User: The target is a bacterial SpoVT-AbrB domain-containing protein.

Target sequence: MYNFQKGGTMVKGYKNKGNVYIPVEIAEGLFSNEYAVTIELADGTYISLYANKNLVNDFDGQYFLKVALVKDTEKRVLLPSEAFETSTRWATVSNLKFA

Starting minibinder: MEAAFLFFNFIKSANSKDKKKKTVLERLIKIAKKQKEKNGHKPSYRTLYRIFRRAIRAFLGEEGDEEFLEELVEILAEEIEELLD

Here is the predicted structure of the unmutated complex.
Amino acid sequence: MYNFQKGGTMVKGYKNKGNVYIPVEIAEGLFSNEYAVTIELADGTYISLYANKNLVNDFDGQYFLKVALVKDTEKRVLLPSEAFETSTRWATVSNLKFA
Amino acid sequence: MEAAFLFFNFIKSANSKDKKKKTVLERLIKIAKKQKEKNGHKPSYRTLYRIFRRAIRAFLGEEGDEEFLEELVEILAEEIEELLD
């Protein structure tokens, strides 16, 4: 299928920023190239997903997951895969890190 | 039918000499336990399904349709839920 939905929803709200990251806890995933990452949402609940290790960085001894920023004013991000709990790649978080 | 029985044996043999199966099961249980710890309750069957689905599909290869896979994961989820107690 083609990406018509993305053409109308591309991330236009970000500006002059490097990569966008959110804080995560990591654990071993199912495969050697991935983690199972856990994210705290803005409402204080937790979700998890599998993510490639190359999307996870250690900044100052804390782990962060690279994500796409969708709506800066609401801190809504697009995750690299669907969360186990929600079946969606969308998440609203409290903290963003720009690097 | 036969695949379902073999998959139950995969789970039950996790304490066997098959290191690959044991490692996968241990990782799946750890992921589920972390969700229980963080959220203060056992994961739902849907959440367990999503945690385990990729492992079960990898074990089955291309055999079985999605409905068959869902049935196996449902049975597995009941077994894993007892282990989370």
């Amino acid at each position: 299928m083609y990406n018509f939905q993305k053409g109308g929803t591309m991330v236009k709200g970000y500006k002059n920023k490097g990569n966008v990251y959110i804080p995560v806890e990591i654990a071993e995933g199912l495969f050697s190239n991935e983690y199972a990452v856990t994210i705290e949402l803005a409402d204080g609940t937790y979700i998890s997903l599998y993510a490639n290790k190359n999307l996870v960085n250690d900044f100052d001894g804390q782990y962060f997951l690279k994500v796409a920023l969708v709506k800066d004013t609401e801190k809504r991000v697009l995750l690299p895969s669907e969360a186990f709990e929600t079946s969606t790649r969308w998440a609203t978080v409290s903290n963003l890190k720009f690097a | 039918m036969e695949a379902a029985f073999l998959f139950f044996n995969f789970i039950k043999s996790a304490n066997s000499k098959d290191k690959k199966k044991k490692t996968v099961l241990e990782r799946l249980i750890k992921i589920a336990k972390k969700q229980k710890e963080k959220n203060g309750h056992k994961p739902s069957y849907r959440t367990l399904y999503r945690i385990f689905r990729r492992a079960i599909r990898a074990f089955l290869g291309e055999e079985g349709d999605e409905e068959f896979l869902e049935e196996l994961v449902e049975i597995l989820a009941e077994e894993i839920e007892e282990l989370l107690d």

Model: All structures and outcomes here are computed predictions that no experiment has verified.

User: The first variant is R27H+Q35F+N39I+R54M. Binder R27 touches target E28 and G29, Q35 hydrogen-bonds to target S48 and E85, and N39 to the target's Y46 backbone. R54 meets target L30, F31, Y50 and E34. Estimate whether this improves, impairs or maintains binding.

Model: It likely impairs binding, so the starting design remains the reference, the best so far. No reliable binding mode emerges. Losing several hydrogen bonds and a salt bridge together may be responsible.

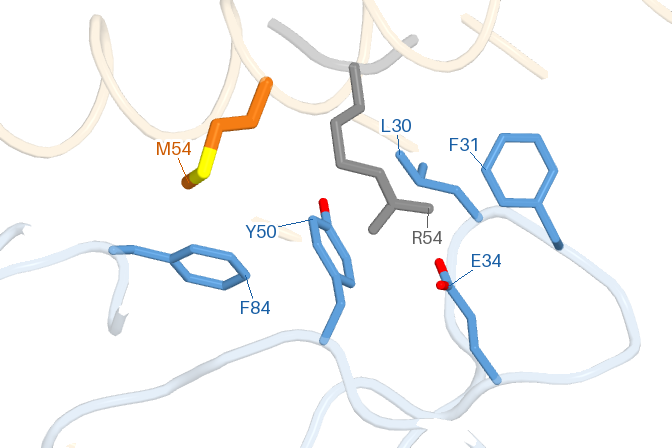
R54M overlaid on the reference pose near target L30, F31, E34 and Y50, with the old side chain gray, the new orange and target residues blue. Only one of the repeated predictions is pictured each time, with dashes for its possible hydrogen bonds; some don't hold up in repeat predictions, and the text doesn't count them.

User: Next is R27K+I31L+Q35M+F68V. Binder I31 rests against target A36, Y50 and F84, while F68 has no lasting target contact. Does this make the binder less effective?

Model: No, it is predicted to bind more effectively and becomes the reference. K27 forms a salt bridge with target E28, L31 keeps only target A36, and M35 lies against target S48 and E85. V68 stays off the interface. The new charge pair may help, but no mutation can be credited separately.

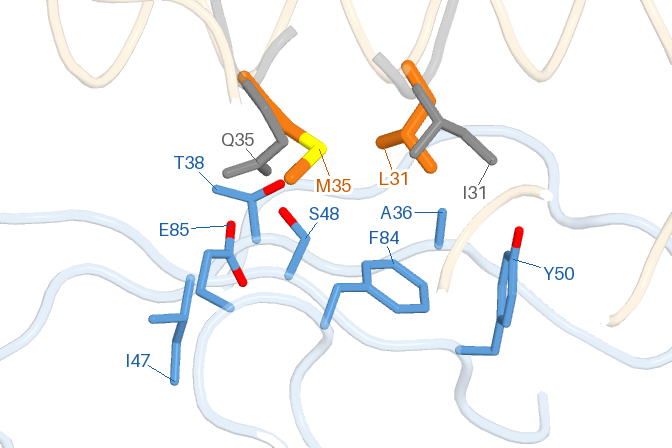
I31L and Q35M near target A36, S48, Y50, F84 and E85.

User: Binder K34 and K38 both form salt bridges with target E25, N39 holds target Y46, and I51 touches target Y50 and F84. Does binding get worse or better with K34F+K38E+N39R+I51V?

Model: Much worse, most likely, and the binder's placement becomes uncertain. Both positive partners of target E25 disappear, and one is replaced by a negative charge that could repel it.

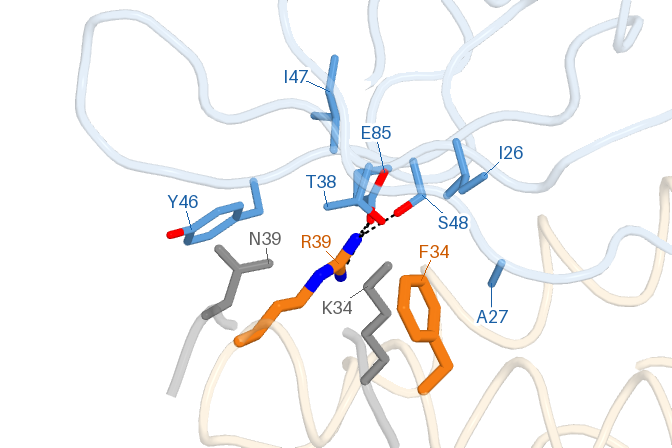
K34F and N39R near target T38, Y46, S48 and E85.

User: Binder N39, on helix 2, lies against target Y46 and hydrogen-bonds to its backbone. Would N39V alone count as affinity-maturing?

Model: No, predicted affinity erodes sharply, and no dependable complex remains. Valine is similar in size but lacks asparagine's amide, which suggests that the hydrogen bond is an important anchor. Its branched shape may also fit poorly here.

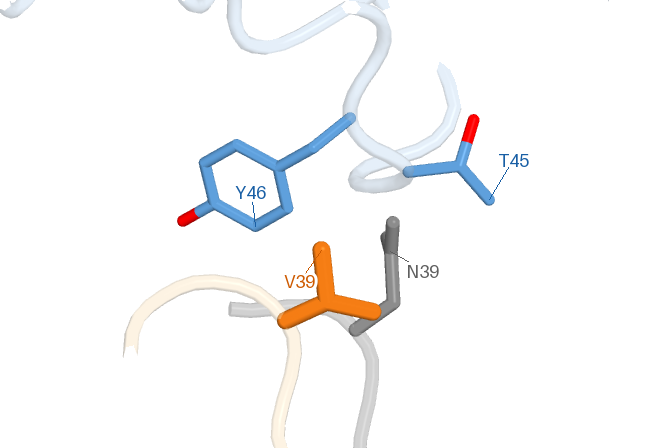
N39V beside target T45 and Y46.

User: Binder K27 pairs with target E28, L31 touches target A36, K38 pairs with target E25, and N39 bonds to target Y46. Does K27E+L31M+K38H+N39D bind less or more avidly than the reference?

Model: Far less avidly, by prediction, with no clear docking position. Two new acids and two lost lysines probably suit this acidic surface badly. Aspartate also cannot donate a hydrogen bond as asparagine does.

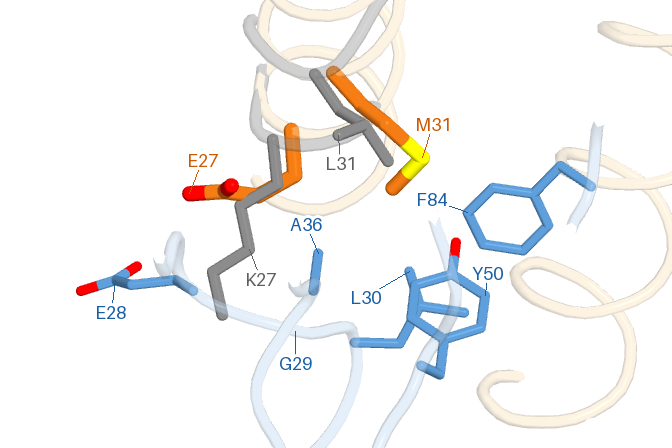
K27E and L31M overlaid on the reference pose near target E28, G29, A36 and Y50.

User: Binder V24 grazes target L30, L31 touches target A36, and I51 meets target Y50 and F84. R54 lies across target L30, F31 and Y50 and pairs with target E34. Estimate the effect of V24A+L31F+I51V+R54I.

Model: It likely impairs binding severely, leaving the new contacts undefined. Phenylalanine may crowd binder position 31, while isoleucine at 54 has neither arginine's reach nor a polar tip.

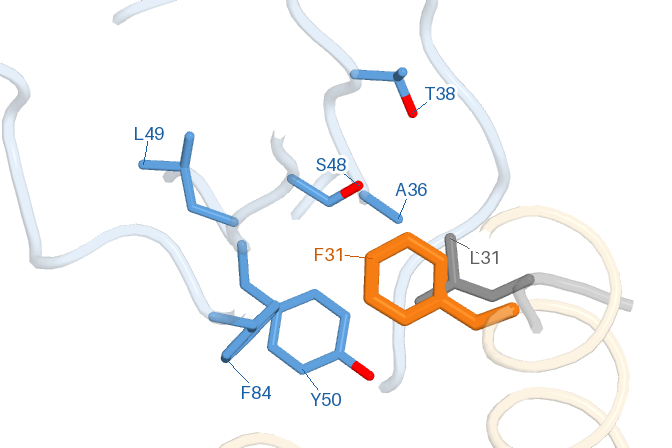
L31F near target A36, S48, Y50 and F84.

User: Does K38G+N39M+I51Y render the binder less effective? The old residues contact target E25 and Y46 through K38 and N39, and target Y50 and F84 through I51.

Model: Yes, far less effective in the prediction, which settles on no convincing arrangement. Both side chains that hold target Y46 are replaced. Glycine could also loosen the helix, and tyrosine may be too bulky at binder position 51.

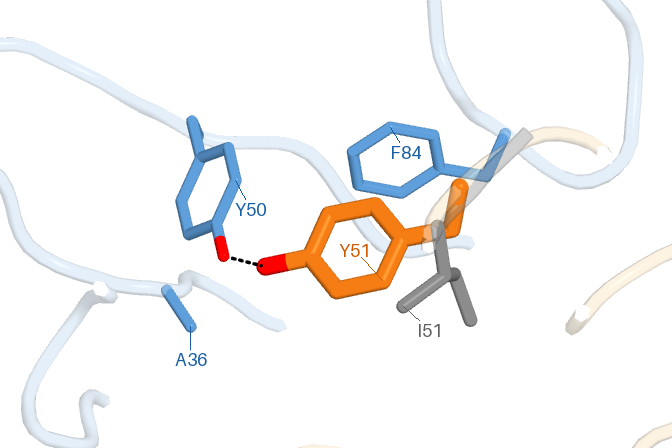
I51Y near target A36, Y50 and F84.

User: Binder K27 pairs with target E28, L28 touches target L30, and I51 meets target Y50 and F84. R50, on helix 3, hydrogen-bonds to the target's F84 backbone and S87. Is binding worse or better with K27F+L28M+R50K+I51V?

Model: Much worse, most likely, with no trustworthy pose. Phenylalanine gives up the salt bridge to target E28. Lysine keeps the charge at binder position 50 but may not reproduce arginine's several hydrogen bonds.

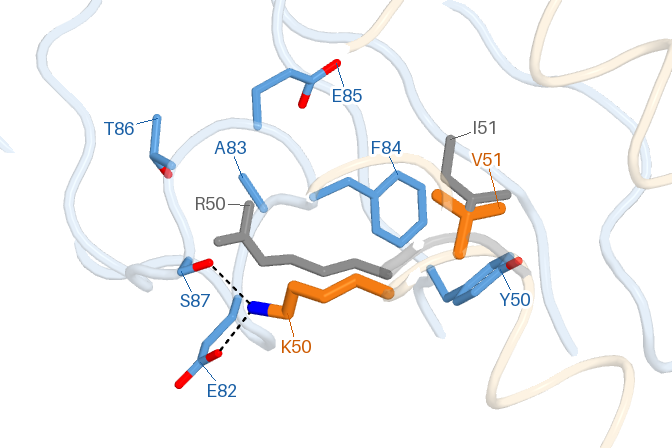
R50K and I51V near target Y50, F84, E85 and S87.

User: Would L31F+R50Q+R54I mature affinity? Binder L31 touches target A36, R50 bonds to target F84 and S87, and R54 spans target L30, F31, Y50 and E34.

Model: No, computed affinity falls steeply, and the interface is unresolved. Helix 3 loses two arginines that supply both packing and polar contacts. L31F and R54I have now appeared together twice, so their effects remain entangled.

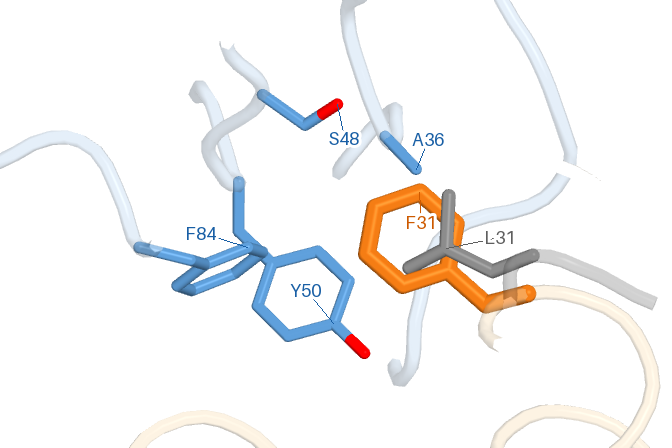
L31F beside target A36, S48, Y50 and F84.

User: Binder K27 and K38 pair with target E28 and E25, L28 touches target L30, and R50 holds target F84 and S87. Does K27W+L28I+K38Q+R50M bind less or more avidly than the reference?

Model: It is expected to bind far less avidly and finds no definite position. Removing three positive charges, and with them two salt bridges and the hydrogen bonds of R50, is a plausible cause.

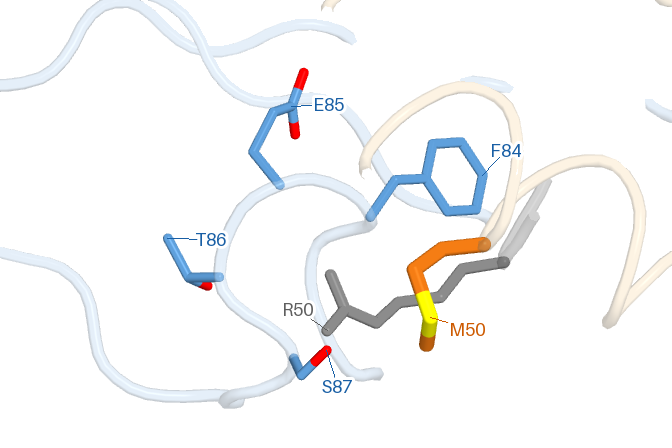
R50M near target F84, E85, T86 and S87.

User: Estimate how K38T+N39P+I51V+R54N affects binding. Binder K38 and N39 engage target E25 and Y46, I51 touches target Y50 and F84, and R54 covers the patch around target L30.

Model: It likely impairs binding greatly, and no contacts can be assigned reliably. Proline removes the amide at binder position 39 and may distort the helix end. Threonine and asparagine are probably too short to replace K38 and R54.

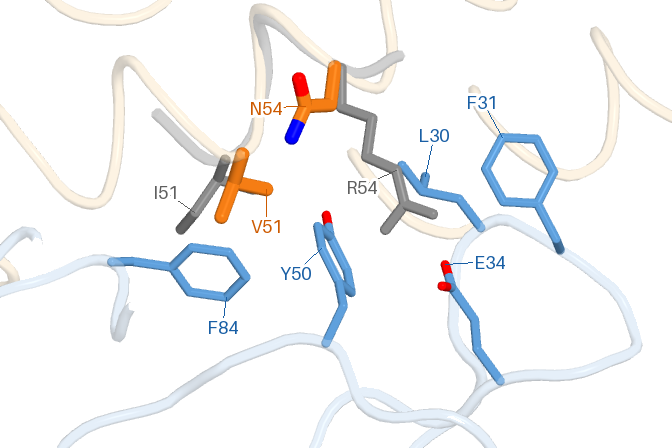
R54N and I51V overlaid on the reference pose near target L30, E34, Y50 and F84.

User: Binder L28 touches target L30, T47 rests on target F84 and E85, and R54 meets target L30, F31, Y50 and E34. Does L28Q+T47K+R54F make the binder less effective?

Model: Yes, predicted binding is far weaker, and the pose is uncertain. Glutamine puts a polar group against a leucine, lysine may overfill threonine's space, and phenylalanine offers target E34 no polar partner. Any of these could contribute.

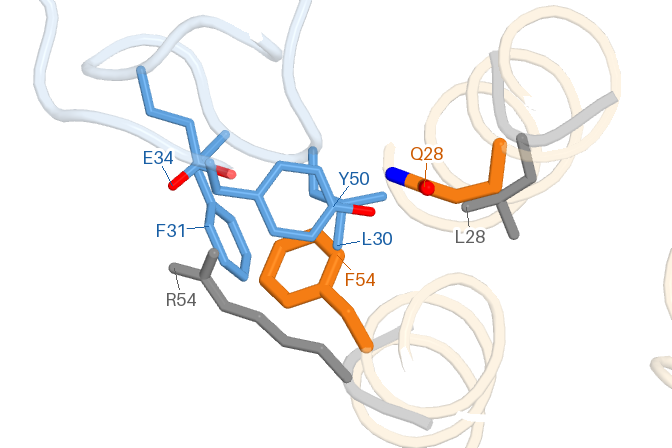
R54F and L28Q overlaid on the reference pose near target L30, F31, E34 and Y50.

User: Binder R54 lies against target L30, F31 and Y50 and forms a salt bridge with target E34. Does binding get worse or better with R54Y alone?

Model: Much better, most likely, and this becomes the reference. Y54 nestles against target L30, Y50 and F84 and hydrogen-bonds to target E34. Binder K27 also gains target L30 and M35 gains target F84, while L31 loses target A36 and A55 loses target L30.

The ring probably suits this hydrophobic patch while its hydroxyl preserves a polar link. Because R54F came with other mutations, the hydroxyl's own contribution is unknown.

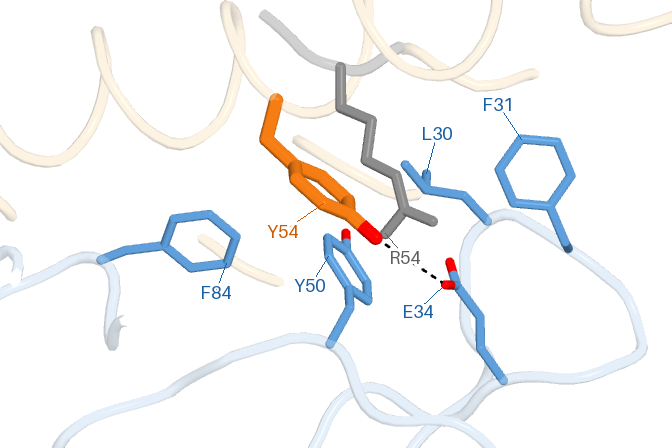
R54Y among target L30, F31, E34, Y50 and F84.

User: Would K20I+K27M+R50E+F59T be affinity-maturing? Binder K20, in a loop, makes no consistent contact. K27 engages target E28, G29 and L30, R50 holds target F84 and S87, and F59 touches target F31.

Model: No, modelled affinity erodes badly. M27 keeps only its packing against target E28, E50 merely brushes target F84 and S87, and neither I20 nor T59 holds the target. Weakening three contact points together probably explains the drop.

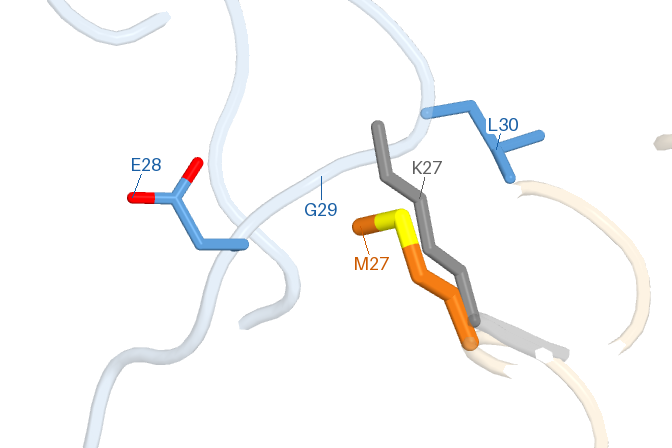
K27M beside target E28, G29 and L30.

User: Binder L28 touches target L30, K34 pairs with target E25, N39 bonds to target Y46, and T47 meets target F84 and E85. Does L28M+K34I+N39W+T47K bind less or more avidly than the reference?

Model: Far less avidly, the prediction says, with no credible bound arrangement. A salt bridge goes, and bulky tryptophan replaces the asparagine that already looks sensitive to mutation.

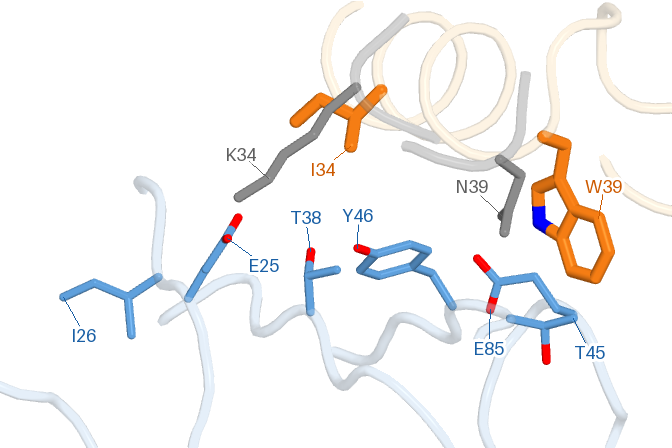
N39W and K34I near target E25, T38, T45 and Y46.

User: Binder K27 touches target L30, forms a salt bridge with target E28 and hydrogen-bonds to the target's G29 backbone. Estimate whether K27H improves, impairs or maintains binding.

Model: It likely impairs binding. H27 only skims those three residues. Histidine is shorter and mostly uncharged, so this position appears to favor a long, positive side chain.

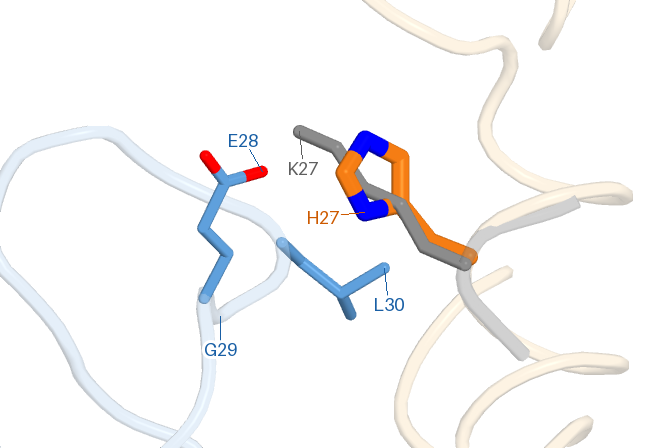
K27H beside target E28, G29 and L30.

User: Binder I51 rests on target F84, while K20 and I75 have no persistent target contact. Does K20E+I51V+I75K render the binder less effective?

Model: No, it is predicted to be more effective and becomes the reference. V51 still touches target F84, binder L31 now reaches it too, and E20 and K75 stay off the interface. The contacts do not clearly explain the gain. Valine is evidently tolerated here, so it may not be the culprit in the earlier variants containing I51V.

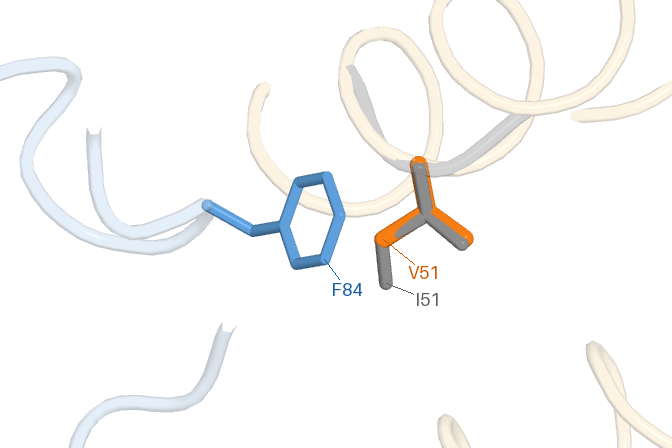
I51V beside target F84.

User: Which design is best overall, and what does this target want from a binder?

Model: The best design carries K20E+R27K+I31L+Q35M+I51V+R54Y+F68V+I75K. It has a confidently modelled interface and far better predicted binding than the start.

Final sequence: MEAAFLFFNFIKSANSKDKEKKTVLEKLIKLAKKMKEKNGHKPSYRTLYRVFRYAIRAFLGEEGDEEVLEELVEKLAEEIEELLD

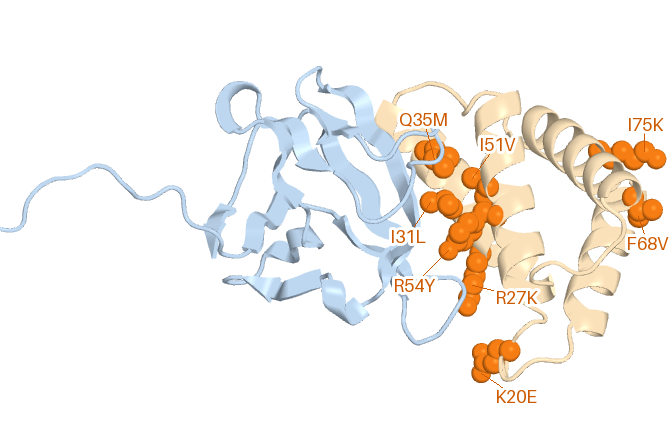
The whole final complex, with the target pale blue, the binder pale orange and side chains that differ from the start as orange spheres.

The predictions favor a hydrophobic center on helices 2 and 3. Binder L31, M35, T47, V51 and Y54 gather around target F84, while L28 covers target L30, and A58 and F59 meet target F31. Tyrosine at binder position 54 is the clearest single gain, although its hydrogen bond to target E34 is not retained in the final model.

Around that center, they favor binder lysines at 27 for target E28 and at 34 and 38 for target E25, asparagine at 39 for the target's Y46 backbone, and arginine at 50 for its F84 backbone.

Single mutations argue against valine at binder position 39 and histidine at 27. Combined mutations suggest, less firmly, avoiding acids or neutral replacements at the contacting lysines and R50, and bulky rings at 31 and 51.